# Nanobody variants against a Bacillaceae 2OG-Fe(II) oxygenase

The target was a 2OG-Fe(II) oxygenase from Bacillaceae.

Target sequence: MNGQVPAENGECLQILNYGLGEEYKPHFDFFPPHMVDAGKGGQRVGTFLIYLNEVGEGGETVFSKAGLSIVPNKGSAIYFHYANEQGQLDRLSVHSSLPVKKGEKWAATKWIRERNIFQSY

Starting nanobody: QVQLVESGGGLVQAGGSLRLACIASGRTLNLQLMAWFRQAPGKEREFVAAIAWFDGSTYYGESVKGRFTISRDNAKNTVYLQMNRLKPEDTAVYFCAALKAYSGYFDRPENANFWGQGTQVTVSS

A model of the two together, with the target as the first chain:
């Protein structure tokens, strides 16, 4: 895969904040089939996650099935892609944000759809 | 911390309508999605509807599609659920929920970050 991600397939950048003790339990970023809106760019295929601050303690992004734990370092980013060319979704992409133990966590996400999200009708 | 307060529940005859409201207060700026769930006696909590904060996209459970409409008033931090053509099967406690992240499986109760206390809706036959 050549990794191209057209800008028009990206949802608006979203800011996430996790205060002390807050977490995000294991989840997928892609939609279940009955929630996919073809008129809004279809299914999600990938996620850019950008860490905006240094978290004092906790707040790791954990991909439990893939065996990865990522410490949020200010200015670092990850991309994970969870759809293949046939539209099959990768369940290894299940992930969580562990409880923040000290400080707070700020992150930005940009979810990428399979088609242009700003289609005209 | 976010507080959610539901209102508008009550007793209504089958075929009637009700409008629920959910007012969000506290640190609401980073909420990405608001949702309604319901729980009938002896049943699992069921997704009803959701609205995305930024783009206004709406999503509905299959059992309410075409009868219920979710909407928002951002100036009041309020989400509404207009329930039309109510059936006895719609009888349940209706809960407002808020999500800090617009993950794909927002129709699962375990993915909600904040919950209201619930408001009873009873539809008589």
């Amino acid at each position: 895969m050549n990794g191209q991600v057209p800008a028009e397939n990206g949802e608006c950048l979203q800011i996430l904040n996790y205060g002390l003790g807050e977490e995000y339990k294991p989840h997928f970023d892609f939609f279940p089939p009955h929630m996919v809106d073809a008129g809004k760019g279809g299914q999600r295929v990938g996620t850019f996650l950008i860490y905006l601050n240094e978290v004092g303690e906790g707040g790791e992004t954990v991909f439990s099935k893939a065996g990865l734990s990522i410490v949020p370092n200010k200015g670092s980013a990850i991309y994970f892609h969870y759809a293949n060319e046939q539209g099959q979704l990768d369940r290894l992409s299940v992930h969580s944000s562990l409880p923040v133990k000290k400080g707070e966590k700020w992150a930005a996400t940009k979810w990428i759809r399979e088609r242009n999200i700003f289609q005209s009708y | 911390q976010v507080q959610l307060v539901e209102s508008g529940g009550g007793l209504v005859q089958a075929g009637g309508s009700l409008r629920l409201a959910c007012i969000a207060s506290g640190r609401t700026l980073n909420l990405q999605l608001m949702a309604w769930f319901r729980q009938a006696p002896g049943k699992e909590r069921e997704f009803v509807a959701a609205i995305a904060w930024f783009d206004g996209s709406t999503y509905y459970g299959e059992s309410v599609k075409g009868r219920f409409t979710i909407s928002r008033d951002n100036a009041k931090n309020t989400v509404y659920l207009q329930m039309n053509r109510l059936k006895p099967e719609d009888t349940a406690v209706y809960f407002c929920a808020a999500l800090k992240a617009y993950s794909g499986y927002f129709d699962r109760p375990e993915n909600a970050n904040f919950w209201g206390q619930g408001t009873q809706v009873t539809v008589s036959s």

All structures and outcomes here were computed, and none was measured at the bench.

## Gly104Pro

Gly104Pro, in the binder's CDR3, was predicted to weaken binding greatly. Gly104 had formed backbone-to-backbone hydrogen bonds with target Phe28 and Asp29, whereas the variant could not be placed reliably. Proline lacks an amide hydrogen and restricts the backbone, so it probably disrupted that pairing.

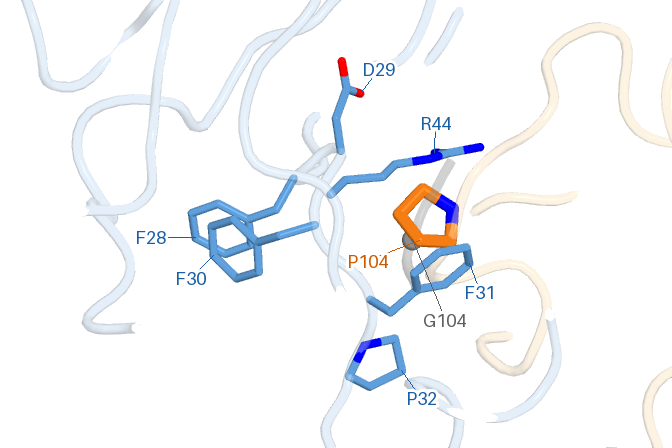
Gly104Pro beside target Phe28 and Asp29, with the old side chain gray, the new one orange and target residues blue. Here and below, any dashes link polar atoms that lie close in one sampled model; the description keeps to bonds found in a majority of the models.

## Leu33Ala and Tyr105Asp

Together, Leu33Ala in CDR1 and Tyr105Asp in CDR3 left predicted affinity about the same. Binder position 33 had no stable contact either way. Tyr105 had rested against target Phe28, Phe30, Phe31 and Pro32, while aspartate lay against His27. Binder Ser103 gained a hydrogen bond to the Phe28 backbone, possibly offsetting some lost packing.

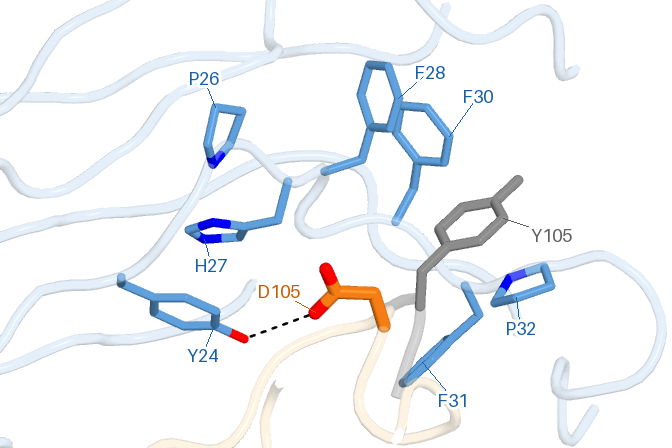
Tyr105Asp with target His27, Phe28, Phe30, Phe31 and Pro32.

## Ser103Gly

Ser103Gly in CDR3 made little difference to predicted affinity, so the starting design remained the current lead. Serine had hydrogen-bonded to target Tyr24 and packed against it and His27. Glycine bonded to Tyr24 through its backbone, suggesting that the side chain was dispensable.

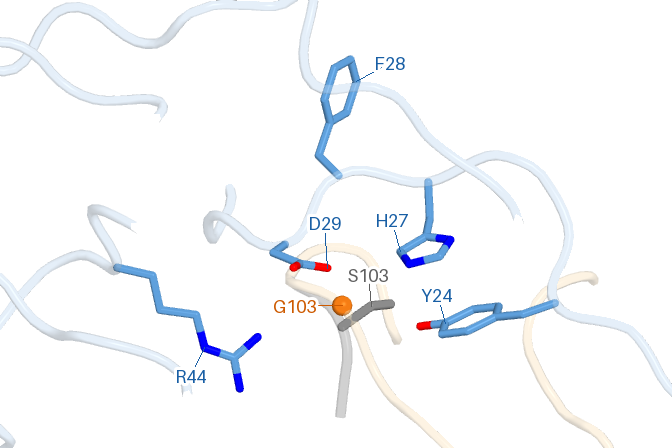
Ser103Gly near target Tyr24 and His27.

## Phe54Asn and Ser103Gly

With Phe54Asn in CDR2 alongside Ser103Gly, predicted affinity increased. Phe54 had only grazed target Gln14, but asparagine hydrogen-bonded to the target's Leu13 backbone. The binder's Gly103 backbone bonded to target Tyr24 and Arg44, and binder Asp55 settled against target Cys12.

Since Ser103Gly alone had been neutral, the gain likely depended on Phe54Asn, perhaps helped by the glycine. A small amide can pair with exposed backbone in a way a phenyl ring cannot. This variant became the current lead.

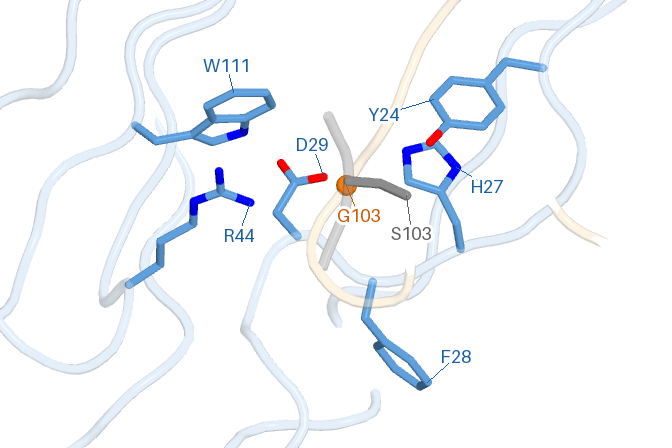
Ser103Gly with target Tyr24, Arg44 and Trp111.

## Tyr102Phe, Gly104Asp and Phe106Leu

The CDR3 changes Tyr102Phe, Gly104Asp and Phe106Leu sharply decreased predicted affinity. Binder residue 102 traded packing against target Gln14 and Trp111 for Phe31, while residue 106 lost target Phe31 and kept Met35. Asp104 paired with the backbone of target Phe28 and Phe30 instead of Phe28 and Asp29. The new CDR2 contacts also vanished, suggesting a shifted fit that cannot be assigned to one change.

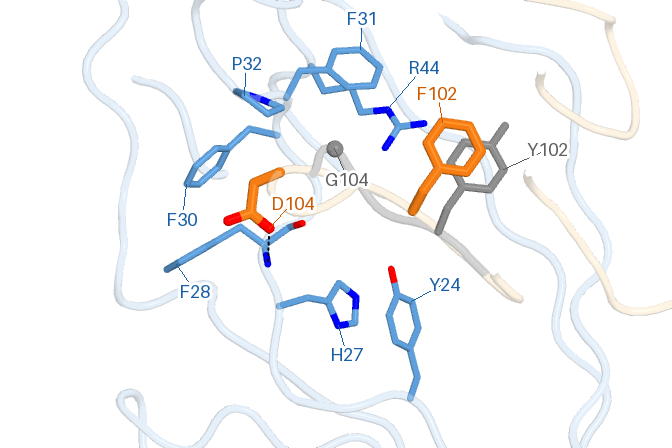
Gly104Asp and Tyr102Phe among target Tyr24, Phe28, Phe30 and Phe31.

## Gln32Ser, Asp55Glu and Tyr102Glu

The variant carrying Gln32Ser, Asp55Glu and Tyr102Glu was predicted to bind much more weakly. In CDR1, Gln32 had packed against target Gln14 and Leu16 and hydrogen-bonded to the Ile15 backbone; the shorter serine hardly reached Gln14. Both new glutamates sat near target Glu11, so charge repulsion may have compounded that loss.

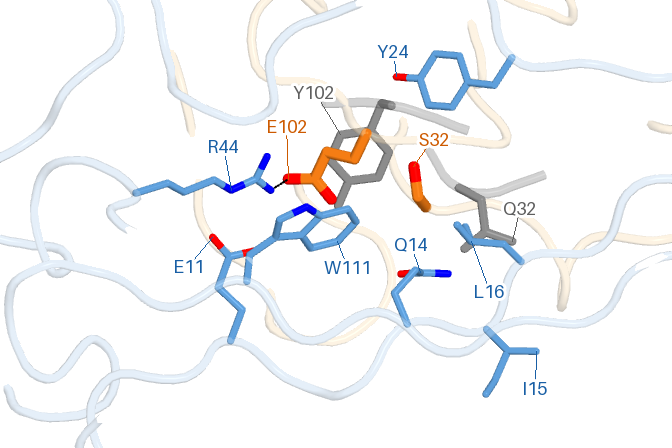
Tyr102Glu and Gln32Ser with target Glu11, Gln14, Leu16 and Trp111.

## Asn54Phe, Tyr102Trp and Gly104Glu

Combining Asn54Phe, Tyr102Trp and Gly104Glu was predicted to weaken binding severely. No dependable pose emerged, so contacts could not identify the cause. The changes removed the asparagine that had bonded to target Leu13 and added bulk at two CDR3 contact positions, any of which could have hurt.

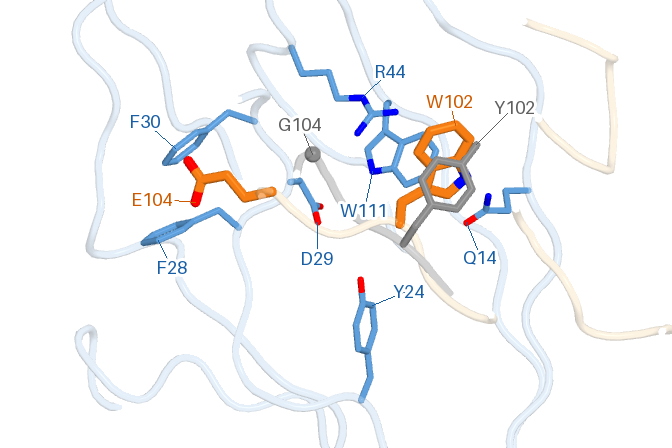
Tyr102Trp and Gly104Glu laid onto the earlier design's pose, near target Phe28, Asp29 and Trp111.

## Leu99Arg

Predicted affinity held roughly steady with Leu99Arg in CDR3, and the change was not kept. Leucine had made no lasting contact, and arginine only brushed target Tyr24. Gains and losses elsewhere may have cancelled: binder Asn111 reached target Tyr24 and Lys25, while binder Asp55 left target Cys12.

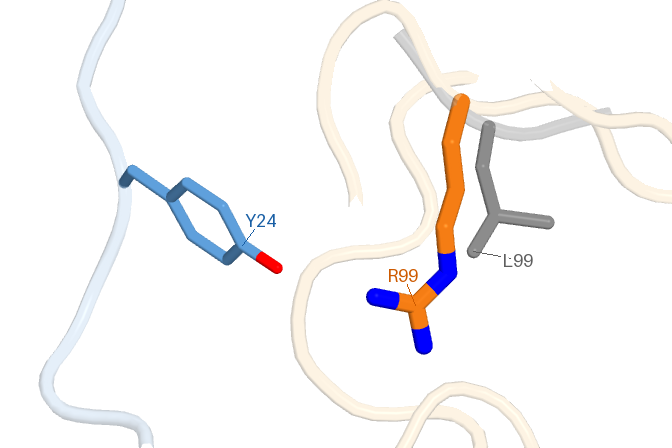
Leu99Arg beside target Tyr24.

## Trp53Val, Thr58Ala and Tyr105Asp

Trp53Val and Thr58Ala in CDR2, together with Tyr105Asp, were predicted to strengthen binding. Binder position 53 had no consistent contact before or after, and position 58 lost a backbone hydrogen bond to target Lys40. Residue 105 left the target's Phe28, Phe30, Phe31 and Pro32 to pack against and hydrogen-bond with Tyr24, whose hydroxyl suits a carboxylate. Binder framework residues Glu62 and Lys65 also picked up target His34.

Tyr105Asp had earlier been part of a neutral variant, so the credit belongs to the combination. All three changes entered the current lead.

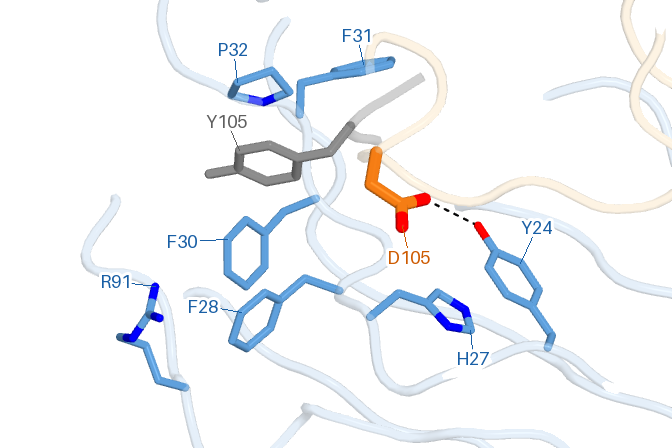
Tyr105Asp with target Tyr24, Phe28, Phe30, Phe31 and Pro32.

## Asp55Pro, Tyr59Asp and Tyr102Ser

Asp55Pro, Tyr59Asp and Tyr102Ser brought a large decrease in predicted affinity. Asp55 had leaned on target Cys12, Tyr59 on target Phe31, and Tyr102 on target Gln14 and Trp111. Removing two aromatic rings plausibly cost important packing, though the modelled complex was too uncertain to confirm this.

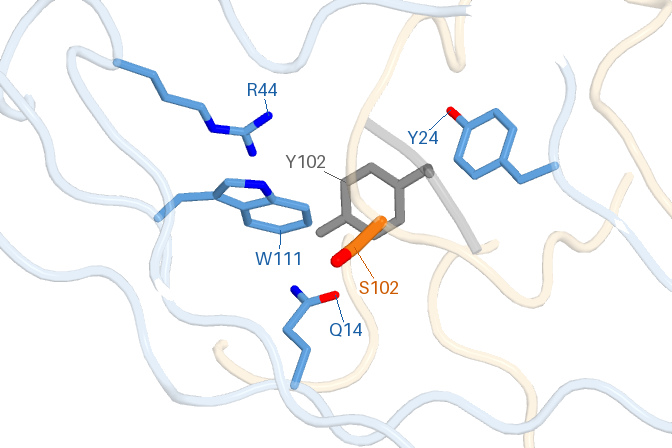
Tyr102Ser laid onto the earlier design's pose, near target Gln14 and Trp111.

## Asp105Glu

On its own, Asp105Glu was predicted to weaken binding. Glutamate gave up aspartate's contacts with target Tyr24, instead lying against Phe28 and hydrogen-bonding to its backbone. The charge was unchanged, so the extra methylene probably made a poorer fit beside Tyr24.

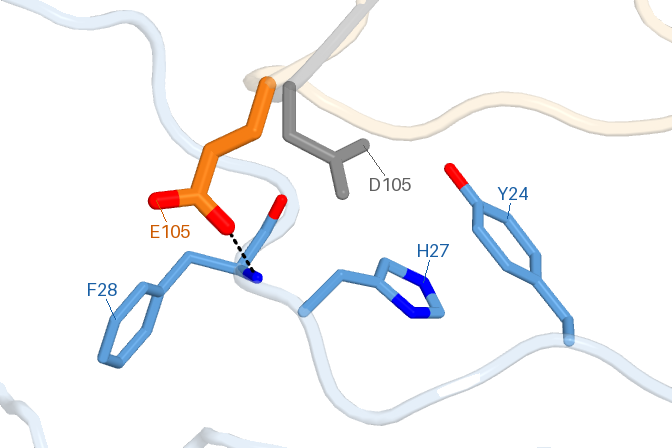
Asp105Glu with target Tyr24, His27 and Phe28.

## Ala52Val and Tyr59Asp

With Ala52Val and Tyr59Asp in CDR2, the nanobody was predicted to bind far more weakly. Tyr59's packing against target Phe31 gave way to a glancing contact with Met35, and the framework residues Glu62 and Lys65 lost target His34. Aspartate seems poorly suited to this hydrophobic surface, although Val52, which made no stable target contact, may also have disturbed the loop.

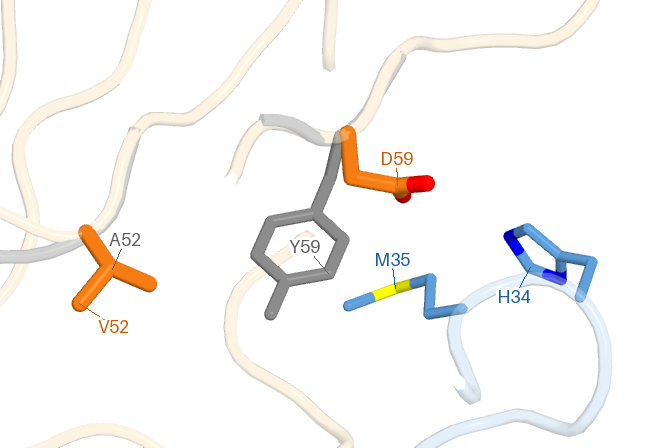
Tyr59Asp and Ala52Val near target His34 and Met35, with the old binder laid onto the new pose.

## Asn54Ala and Asp105His

Predicted affinity decreased with Asn54Ala and Asp105His. In the current lead, Asn54 hydrogen-bonded to target Gln14 and the backbone of Cys12 and Leu13, whereas alanine merely skimmed Gln14. Histidine lost the hold on target Tyr24 and made only faint contact with His27 and Phe28. Either loss could explain the result.

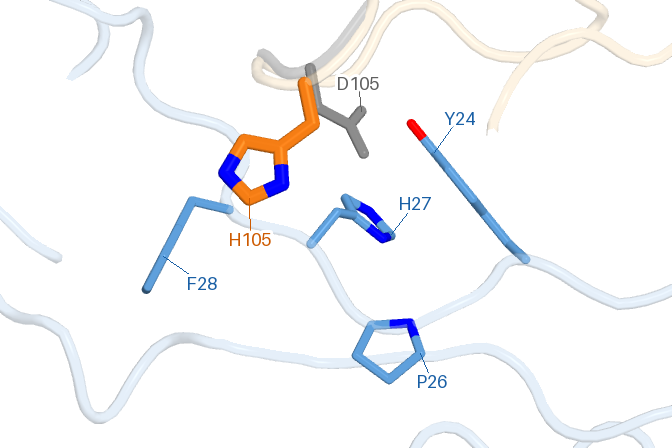
Asp105His near target Tyr24, His27 and Phe28.

## Gly104Leu

Gly104Leu was predicted to weaken binding drastically. Where glycine had paired with target Phe28 and Asp29, no reliable bound arrangement remained. Leucine retains the amide hydrogen that proline lacks, so this position probably also needs glycine's small size or backbone freedom.

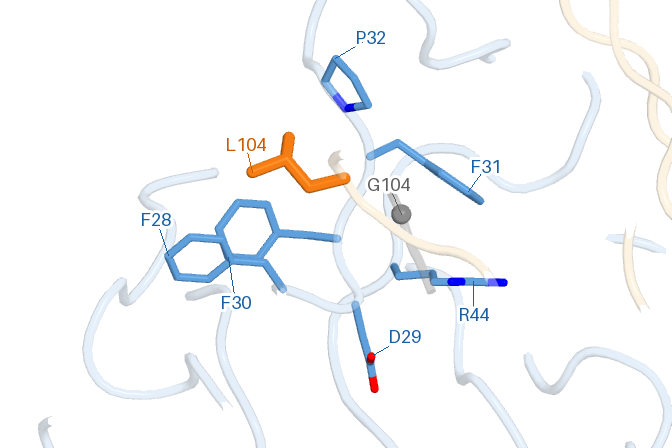
Gly104Leu beside target Phe28, Asp29 and Phe30.

## Val53Arg, Lys100Leu and Gly104Pro

A steep decrease in predicted affinity followed Val53Arg, Lys100Leu and Gly104Pro. The variant had no trustworthy pose, and leucine could not replace binder Lys100's salt bridge with target Glu22. However, Gly104Pro had been very damaging alone, so this says little about the other two changes.

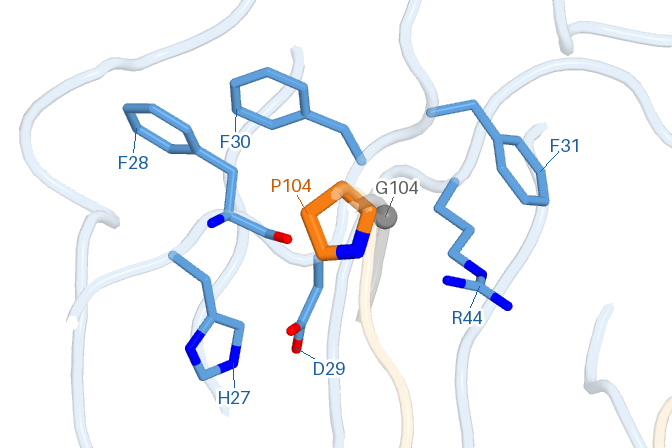
Gly104Pro laid onto the earlier design's pose, near target Phe28 and Asp29.

## Ala101Phe

The Ala101Phe variant was predicted to bind more tightly and became the current lead. This CDR3 alanine had already touched target Tyr18 and Tyr24. Phenylalanine kept both contacts and reached Asn17, while binder Gln32 gained a hydrogen bond to target Gln14. The ring likely covered more of the surface around the two tyrosines than a methyl group could.

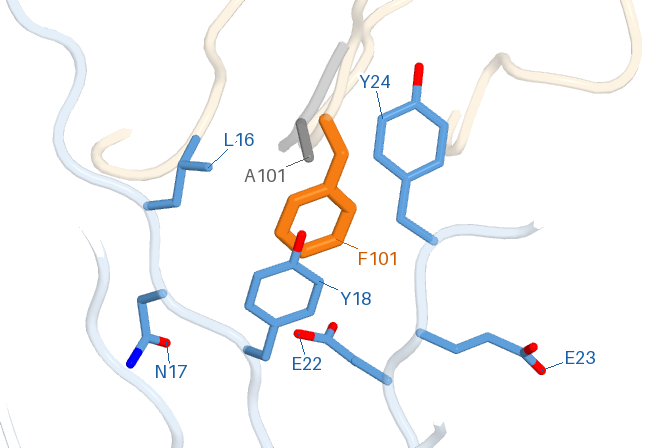
Ala101Phe with target Asn17, Tyr18 and Tyr24.

## The final design

The best design overall carried Trp53Val, Phe54Asn, Thr58Ala, Ala101Phe, Ser103Gly and Tyr105Asp. It was predicted to bind much more tightly than the start, with a confidently modelled interface.

Final sequence: QVQLVESGGGLVQAGGSLRLACIASGRTLNLQLMAWFRQAPGKEREFVAAIAVNDGSAYYGESVKGRFTISRDNAKNTVYLQMNRLKPEDTAVYFCAALKFYGGDFDRPENANFWGQGTQVTVSS

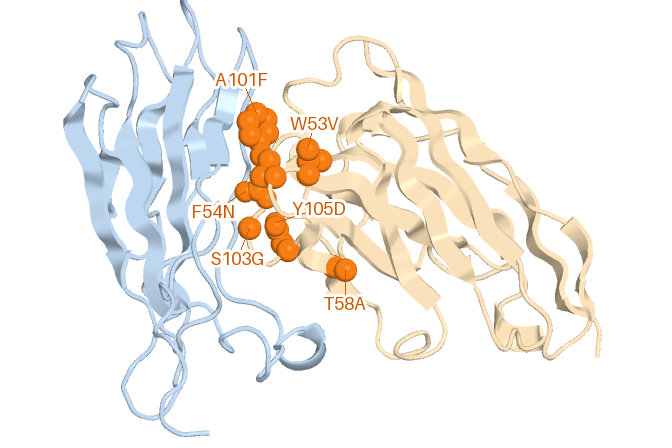
The final complex, with the target pale blue, the binder pale orange and side chains that differ from the start as orange spheres.

## What this target wants from a binder

The predictions favored a CDR3 that combined aromatic packing with close backbone contact. Single changes gave the clearest evidence: glycine at binder position 104 against target Phe28 and Asp29, phenylalanine over alanine at 101 beside target Tyr18 and Tyr24, and aspartate over glutamate at 105 for bonding to Tyr24.

Less directly, combined changes supported hydrogen-bonding amides at binder positions 32 and 54, along target Cys12 to Leu16. They also supported binder Tyr102 against target Gln14 and Trp111, and binder Tyr59 and Phe106 on the target's hydrophobic surface around Phe31. Binder Lys100 retained its salt bridge to target Glu22, though its value was never isolated.

The predictions argued most consistently against replacing Gly104. They also disfavored variants that stripped the rings from binder positions 59 or 102, shortened Gln32, or brought glutamates close to target Glu11.